The binder covers a patch of a VRR-NUC domain-containing protein from unclassified Muribaculaceae, made up of a charged helix face, a largely hydrophobic strand near the C terminus, the adjoining loops and the edge of another helix.

Target sequence: MNLESKIQNKIIKRYKAMGYLVVKISLCNLNGFPDLMLLKDGKASFVEVKRPGQQPRPLQEYRLKELRDAGFDAFVLTE

Starting nanobody (VHH): DVQLQASGGGSVQAGGSLRLSCVASQNIFNFYDMGWYRQVPGSQRERVALIAKDDLYYAGSVEGRFTISRDNAKNSIYLQMNNLKPEDSAVYYCRAVYSFIYWGQGTQVTVSS

This is the structural model for those sequences.
């Protein structure tokens, strides 16, 4: 398991403990789509996961913008 | 742990202006997402303004009247609120996202007719 997968698993565990339904997106027809969905209280959030010092790639930034324009909470978590 | 301290709320008449400030207890220059949310009693918090890296987002109801800004040297974000309306009355919360979602304690804005 590489470092990015370890970070994602840590975040998944954390948010499950906080009562979220956490969905890891492993296959999607849209390149650059966020790694995780966090579902709770009738709301969905989309999360791009990055290591310290890394920024989303331009396509990933574009996907986050599309999700925000569609009315969803979308953000970057850094571990 | 990151603590956010929001301030600058108060009472103002319609058409007036207020500037909210949010100071972080730690360096914020690596925080990708920072923003302002507001809540009236009985409703869910709603996004008012967001800085995502270089992109700015505003709720339609405040666009053209509110401006979010960021000062990394002061570990702060701001919300300049102009031409305030009674419907802008709410508790305003700042939010920052890094390893967790961090919330400030809120600051009350009250706009009277």
């Amino acid at each position: 398991m590489n470092l990015e997968s370890k970070i994602q698993n840590k975040i998944i565990k954390r948010y499950k403990a906080m009562g979220y339904l956490v969905v890891k997106i492993s296959l999607c027809n849209l390149n650059g789509f966020p790694d995780l969905m966090l579902l709770k209280d009738g709301k969905a959030s989309f999360v791009e996961v990055k290591r310290p010092g890394q920024q989303p790639r331009p396509l990933q930034e574009y996907r986050l913008k599309e999700l925000r324009d569609a009315g969803f909470d979308a953000f970057v978590l850094t571990e | 742990d990151v603590q956010l301290q929001a301030s600058g709320g108060g009472s103002v008449q319609a058409g007036g202006s207020l500037r909210l400030s949010c100071v972080a207890s730690q360096n914020i220059f690596n925080f990708y997402d920072m923003g302002w949310y507001r809540q009236v009693p009985g409703s869910q918090r709603e996004r008012v303004a967001l800085i995502a890296k270089d992109d700015l987002y505003y709720a339609g109801s405040v666009e053209g009247r509110f401006t979010i800004s960021r000062d990394n040297a002061k570990n702060s974000i701001y919300l300049q609120m102009n031409n305030l309306k009674p419907e802008d009355s709410a508790v305003y919360y700042c939010r920052a996202v890094y390893s967790f979602i961090y919330w400030g304690q809120g600051t009350q804005v009250t706009v009277s007719s």

Every structure and binding effect here is computed, not measured. Numbering is sequential along each chain. All mutations are in the binder, and each trial is built on and compared with the incumbent, the best design so far.

## Trial 1: Positions 52 and 97

With p.Ala52Ser and p.Val97Leu, modelled binding drops. In the incumbent, Ala52 in CDR2 grazes target Arg68, and Val97 in CDR3 rests on target Phe75 and Leu77. The variant cannot be placed reliably, and neither mutation can be blamed alone.

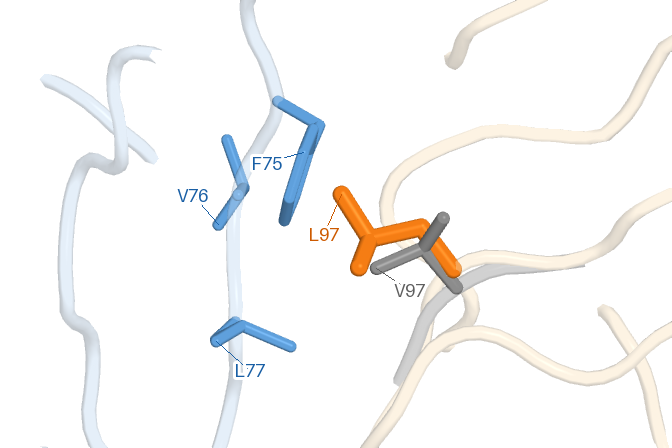
The p.Val97Leu site, overlaid on the earlier pose, with the old side chain gray, the new one orange and target Phe75, Val76 and Leu77 blue. In every panel, a dashed line is a polar contact in that particular model; the text goes by what most predictions agree on, which may be fewer bonds.

## Trial 2: Position 53

Predicted affinity for the p.Lys53Ser variant goes up. Serine gives up this CDR2 lysine's salt bridge to target Glu61, but binder Asp55 gains one to target Lys65, which may more than compensate. Ser53 is carried forward.

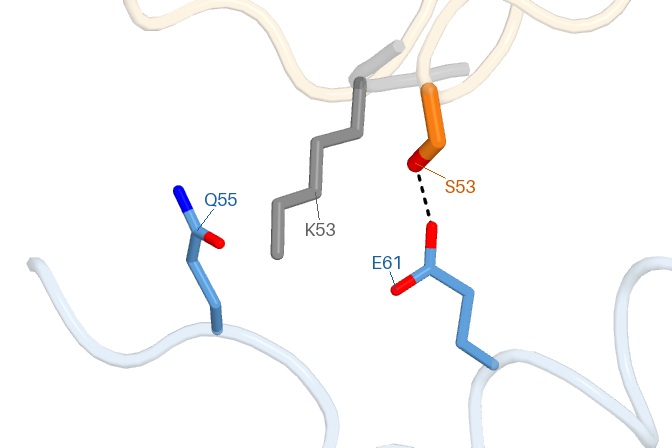
The p.Lys53Ser site beside target Gln55 and Glu61.

## Trial 3: Positions 29 and 53

Combining p.Phe29Thr with p.Ser53Lys is predicted to benefit binding. Position 29 makes no stable contact before or after, and the restored lysine only brushes target Gln55. Binder Tyr32 now hydrogen-bonds to target Glu61 and Arg68, while binder Asp33 loses its salt bridge to that arginine. This new incumbent differs from the start only by Thr29, suggesting an indirect effect on CDR1.

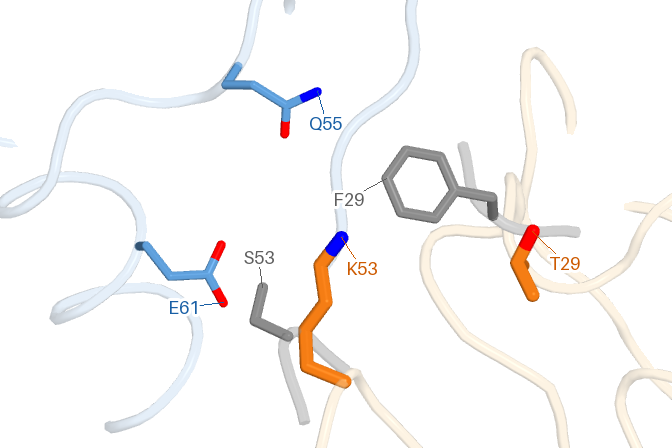
The p.Ser53Lys and p.Phe29Thr mutations, with target Gln55 and Glu61.

## Trial 4: Positions 95 and 98

The computed effect of p.Arg95Glu with p.Tyr98Leu is a large reduction in binding. The incumbent's Arg95 pairs with target Asp73, and its Tyr98 skims target Val76 and Leu77. Glutamate would plausibly repel the aspartate, but two residues change and no dependable pose emerges.

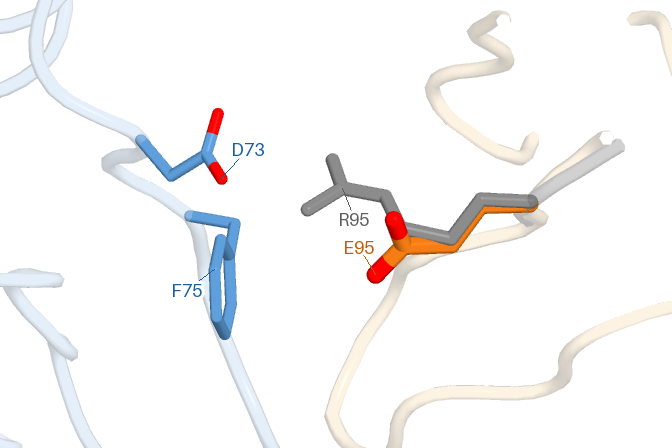
The p.Arg95Glu site, overlaid on the earlier pose, near target Asp73 and Phe75.

## Trial 5: Position 50

Carrying p.Leu50Tyr, the binder falls far below the incumbent in predicted binding. Tyrosine lies against target Arg68, which leucine hardly reaches. However, binder Tyr37 loses its hydrogen bond to target Asp73, and binder Asp33 ends up near that same carboxylate. These shifts may cost something, though they do not establish the cause.

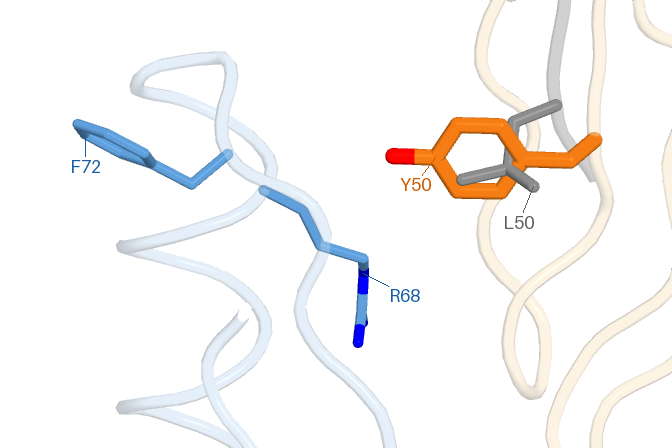
The p.Leu50Tyr site beside target Arg68 and Phe72.

## Trial 6: Position 101

With p.Ile101Asp, modelled binding drops sharply. Isoleucine in CDR3 sits against target Phe75, whereas aspartate only grazes it and target Tyr15 and Leu77. A carboxylate is probably costly to desolvate on this greasy surface, and binder Tyr32 loses its hydrogen bonds as well.

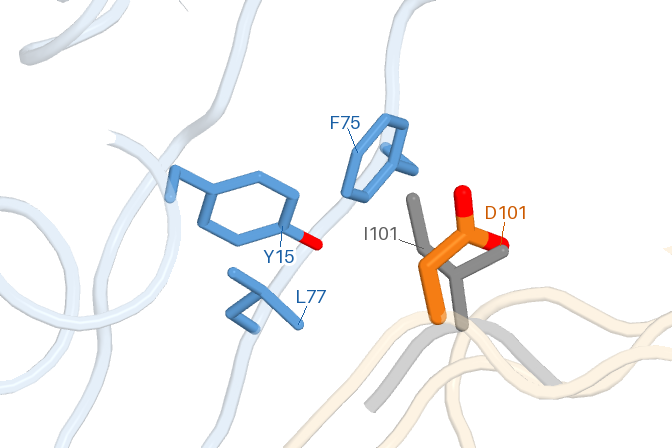
The p.Ile101Asp site with target Tyr15, Phe75 and Leu77.

## Trial 7: Position 33

Predicted affinity for the p.Asp33Trp variant falls steeply. Aspartate lightly touches target Ala74 and Phe75; the indole presses on target Asp73 and Phe75, while binder Tyr37 loses its packing on that aspartate. The bulky ring may intrude on the charge's polar surroundings.

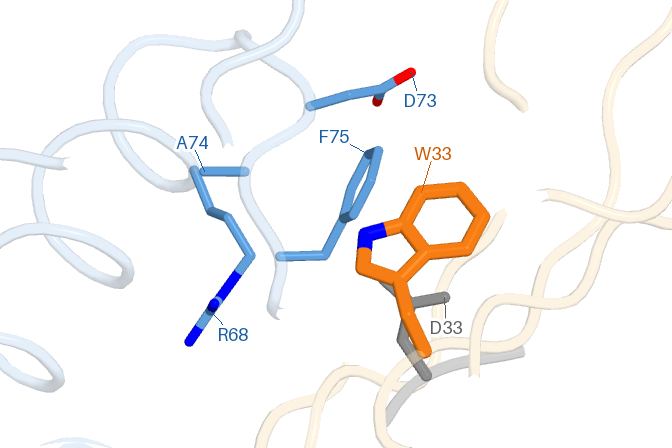
The p.Asp33Trp site with target Arg68, Asp73, Ala74 and Phe75.

## Trial 8: Position 95

The p.Arg95Lys mutation is expected to be highly detrimental to binding. Arginine forms a salt bridge with target Asp73, and with lysine the complex has no reliable pose. Since the charge is preserved, the guanidinium's reach and hydrogen-bonding geometry probably matter.

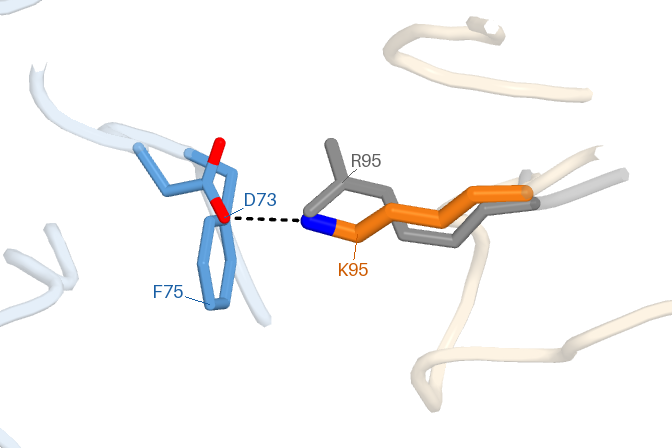
The p.Arg95Lys site near target Asp73 and Phe75.

## Trial 9: Position 52

The effect of p.Ala52Ser alone is a large reduction in predicted binding. The incumbent's methyl group now nestles against target Arg68, but serine makes only glancing contact, and binder Tyr32 loses its bonds to target Glu61 and Arg68. Even an added hydroxyl seems to unsettle this cluster.

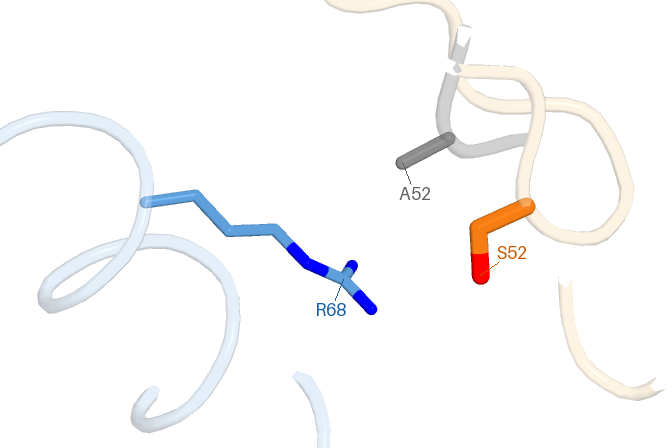
The p.Ala52Ser site beside target Arg68.

## Trial 10: Position 99

With p.Ser99Val, modelled binding drops heavily. Both side chains lie against target Glu79, but binder Tyr32 exchanges its bonds to target Glu61 and Arg68 for one to the backbone of target Gln54. A branched residue in CDR3 may shift how the whole binder sits.

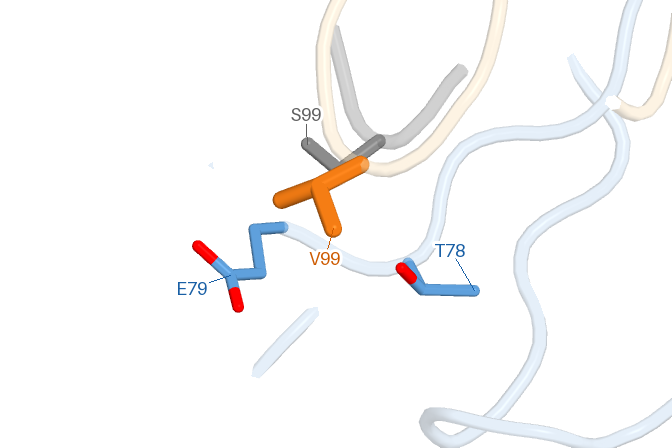
The p.Ser99Val site with target Thr78 and Glu79.

## Trial 11: Position 99

Predicted affinity for the p.Ser99Gly variant rises. Packing against target Glu79 gives way to main-chain hydrogen bonds with the backbone of target Thr78 and Glu79. Glycine's conformational freedom probably lets CDR3 align with the target's C terminus. Gly99 joins Thr29 in the incumbent.

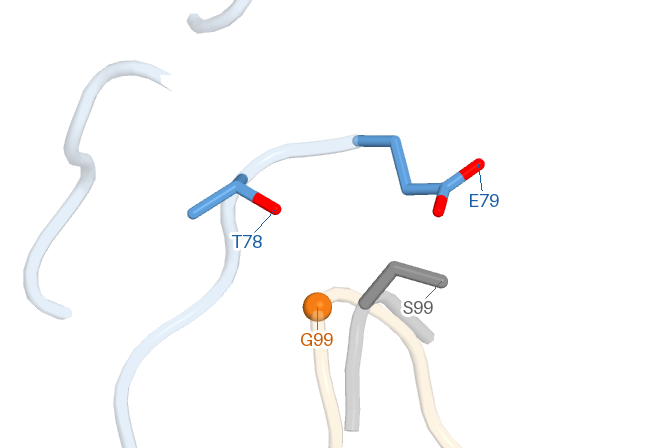
The p.Ser99Gly site with target Thr78 and Glu79.

## Trial 12: Position 99

The p.Gly99Pro mutation is predicted to weaken binding. The backbone bond to target Thr78 survives, but the one to target Glu79 goes, consistent with proline's constrained ring and missing amide hydrogen.

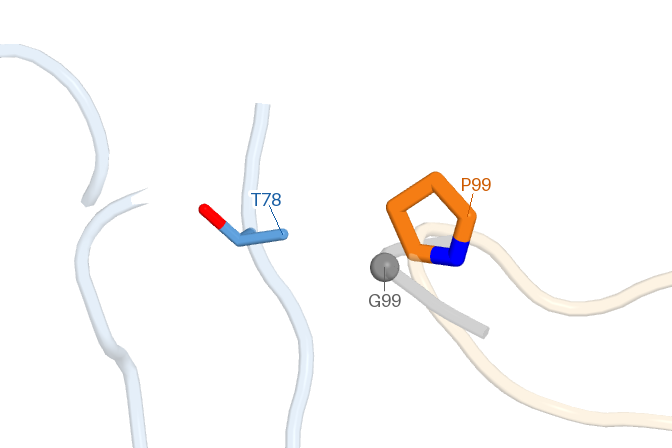
The p.Gly99Pro site beside target Thr78.

## Trial 13: Positions 52 and 55

The computed effect of p.Ala52Gln with p.Asp55Glu is a large loss of binding. Glutamine adds a hydrogen bond to target Arg68, and glutamate keeps the salt bridge to target Lys65, but binder Tyr32 loses its hold on target Glu61. The longer side chains may crowd the helix, though their effects cannot be separated.

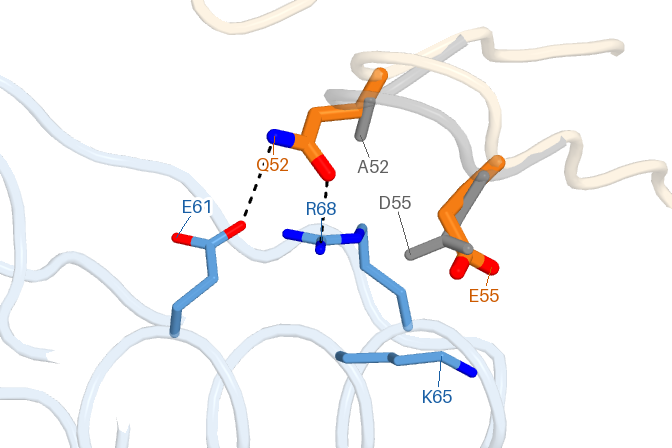
The p.Ala52Gln and p.Asp55Glu sites with target Glu61, Lys65 and Arg68.

## Trial 14: Position 55

Carrying p.Asp55Lys, the binder greatly underperforms the incumbent in modelled binding. The new side chain still touches target Lys65, but the salt bridge is gone. Replacing an attractive pair with two positive charges is the likely cost.

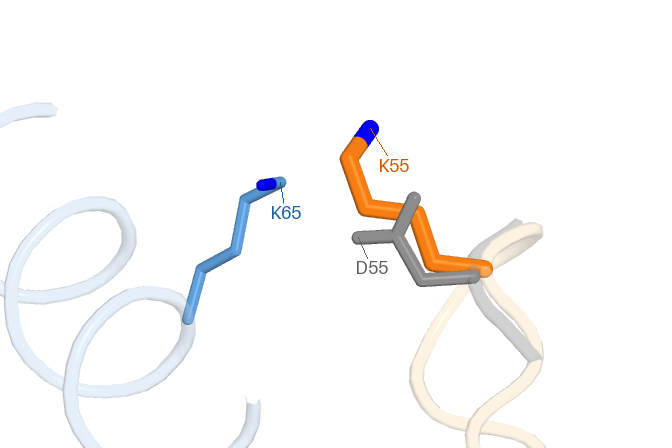
The p.Asp55Lys site beside target Lys65.

## Trial 15: Position 50

With p.Leu50Tyr, now on the Gly99 background, modelled binding rises. Tyrosine again turns a marginal contact with target Arg68 into real packing, and binder Asp33 again approaches target Asp73. This time binder Arg47 also settles against that target aspartate. The contacts do not clearly explain the reversal from trial 5, whose background differs only at position 99. Tyr50 is kept.

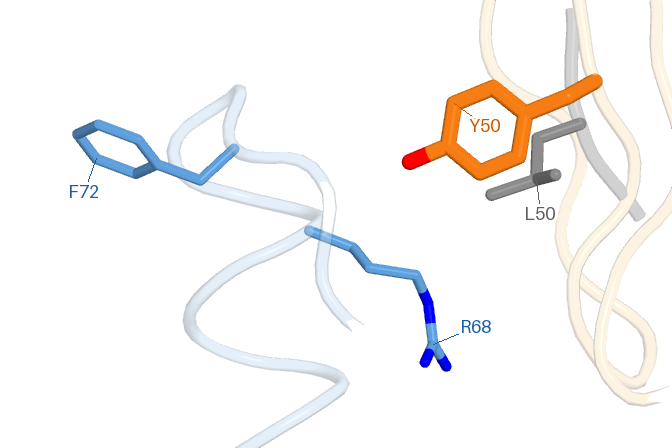
The p.Leu50Tyr site with target Arg68 and Phe72.

## Trial 16: Positions 33 and 55

Predicted affinity with p.Asp33Glu and p.Asp55Thr goes down sharply. Glutamate leaves a negative charge near target Asp73, while threonine scarcely reaches target Lys65. The lost salt bridge to that lysine is a plausible cause, but neither mutation is tested alone.

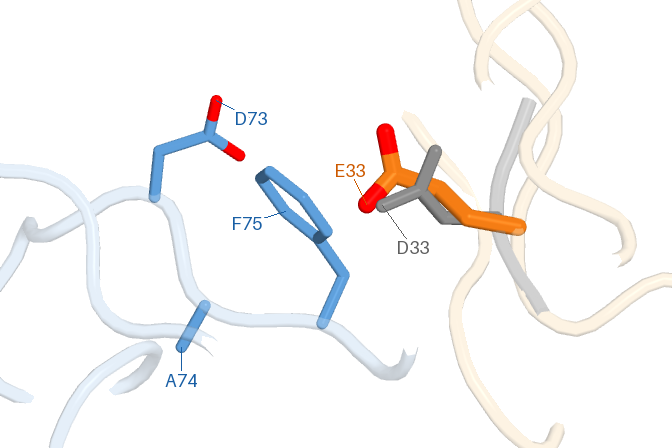
The p.Asp33Glu site with target Asp73, Ala74 and Phe75.

## Trial 17: Position 100

The p.Phe100Trp mutation is expected to be roughly neutral for binding. Phenylalanine leans on target Arg14 and Glu79; tryptophan also reaches target Ile11, Tyr15, Met18 and Leu77. Binder Gly99 loses a hydrogen bond to target Thr78, perhaps offsetting the wider coverage. The incumbent keeps Phe100.

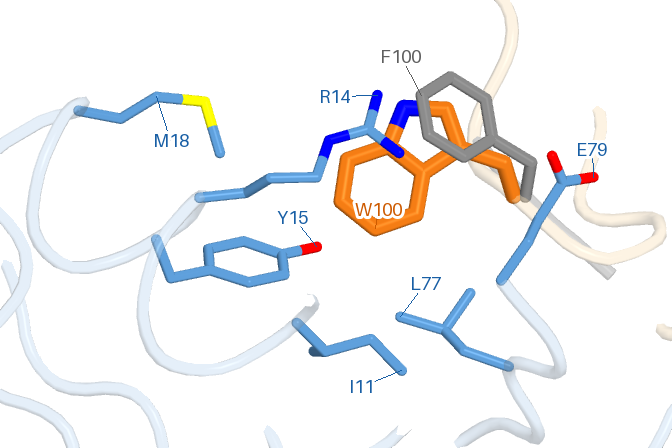
The p.Phe100Trp site among target Ile11, Arg14, Tyr15, Met18, Leu77 and Glu79.

## Trial 18: Position 32

The effect of p.Tyr32Trp is a large reduction in computed binding. Tryptophan preserves the packing on target Glu61, Leu64, Phe75 and Val76 and adds target Pro56. It forfeits tyrosine's hydrogen bonds to target Glu61 and Arg68, however, and binder Tyr57 loses its own to target Arg68 and Asp69. That polar network appears to outweigh extra aromatic surface.

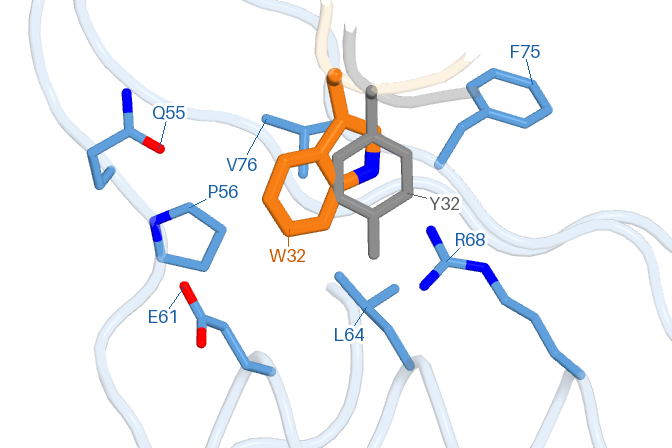
The p.Tyr32Trp site among target Pro56, Glu61, Leu64, Arg68, Phe75 and Val76.

## Trial 19: Position 99

Carrying p.Gly99Leu, the binder falls far short of the incumbent in predicted binding. Leucine retains the backbone bond to target Glu79 but loses those to target Thr78. As with serine, valine and proline, having a side chain seems to prevent full pairing.

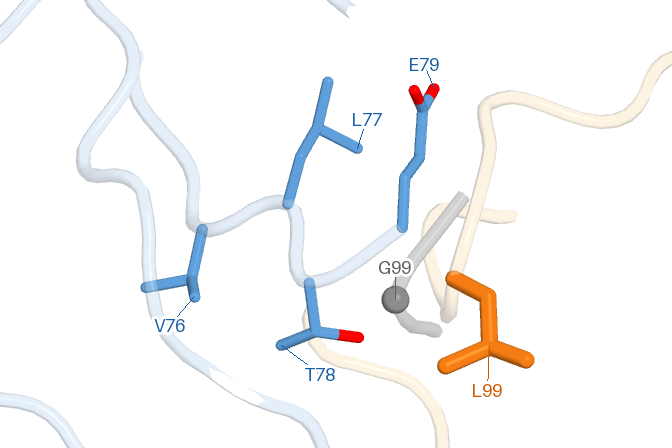
The p.Gly99Leu site along target Val76, Leu77, Thr78 and Glu79.

## The resulting design

The best design is the incumbent from trial 15, carrying p.Phe29Thr, p.Leu50Tyr and p.Ser99Gly. It is predicted to bind far better than the start, and its interface is modelled with confidence.

Final sequence: DVQLQASGGGSVQAGGSLRLSCVASQNITNFYDMGWYRQVPGSQRERVAYIAKDDLYYAGSVEGRFTISRDNAKNSIYLQMNNLKPEDSAVYYCRAVYGFIYWGQGTQVTVSS

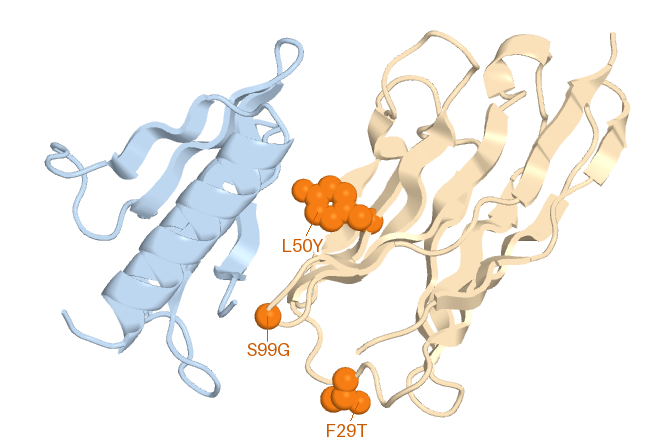
The final complex, with the target pale blue, the binder pale orange and side chains that differ from the start as orange spheres.

## What the target wants

Along the charged helix, the predictions favor binder Tyr32 bridging target Glu61 and Arg68, a small Ala52 against that arginine, and an acidic Asp55 opposite target Lys65. Binder Tyr57 adds hydrogen bonds here, though it is never varied. Binder Tyr50 helps only in the background containing Gly99, and Thr29 appears to help indirectly.

Along the strand and its flanking loops, they favor arginine at binder position 95 for target Asp73, and hydrophobic Val97 and Ile101 over target Phe75, with firmer evidence for the isoleucine. Glycine at 99 suits backbone pairing with the target's tail, and either phenylalanine or tryptophan serves at 100.

In the binder, the predictions argue against lysine at 55 or 95, serine at 52, aspartate at 101, tryptophan at 32 or 33, and every side chain tried at 99. Added contact is seldom predicted to pay when it disturbs Tyr32's hydrogen bonds or the CDR3 backbone pairing.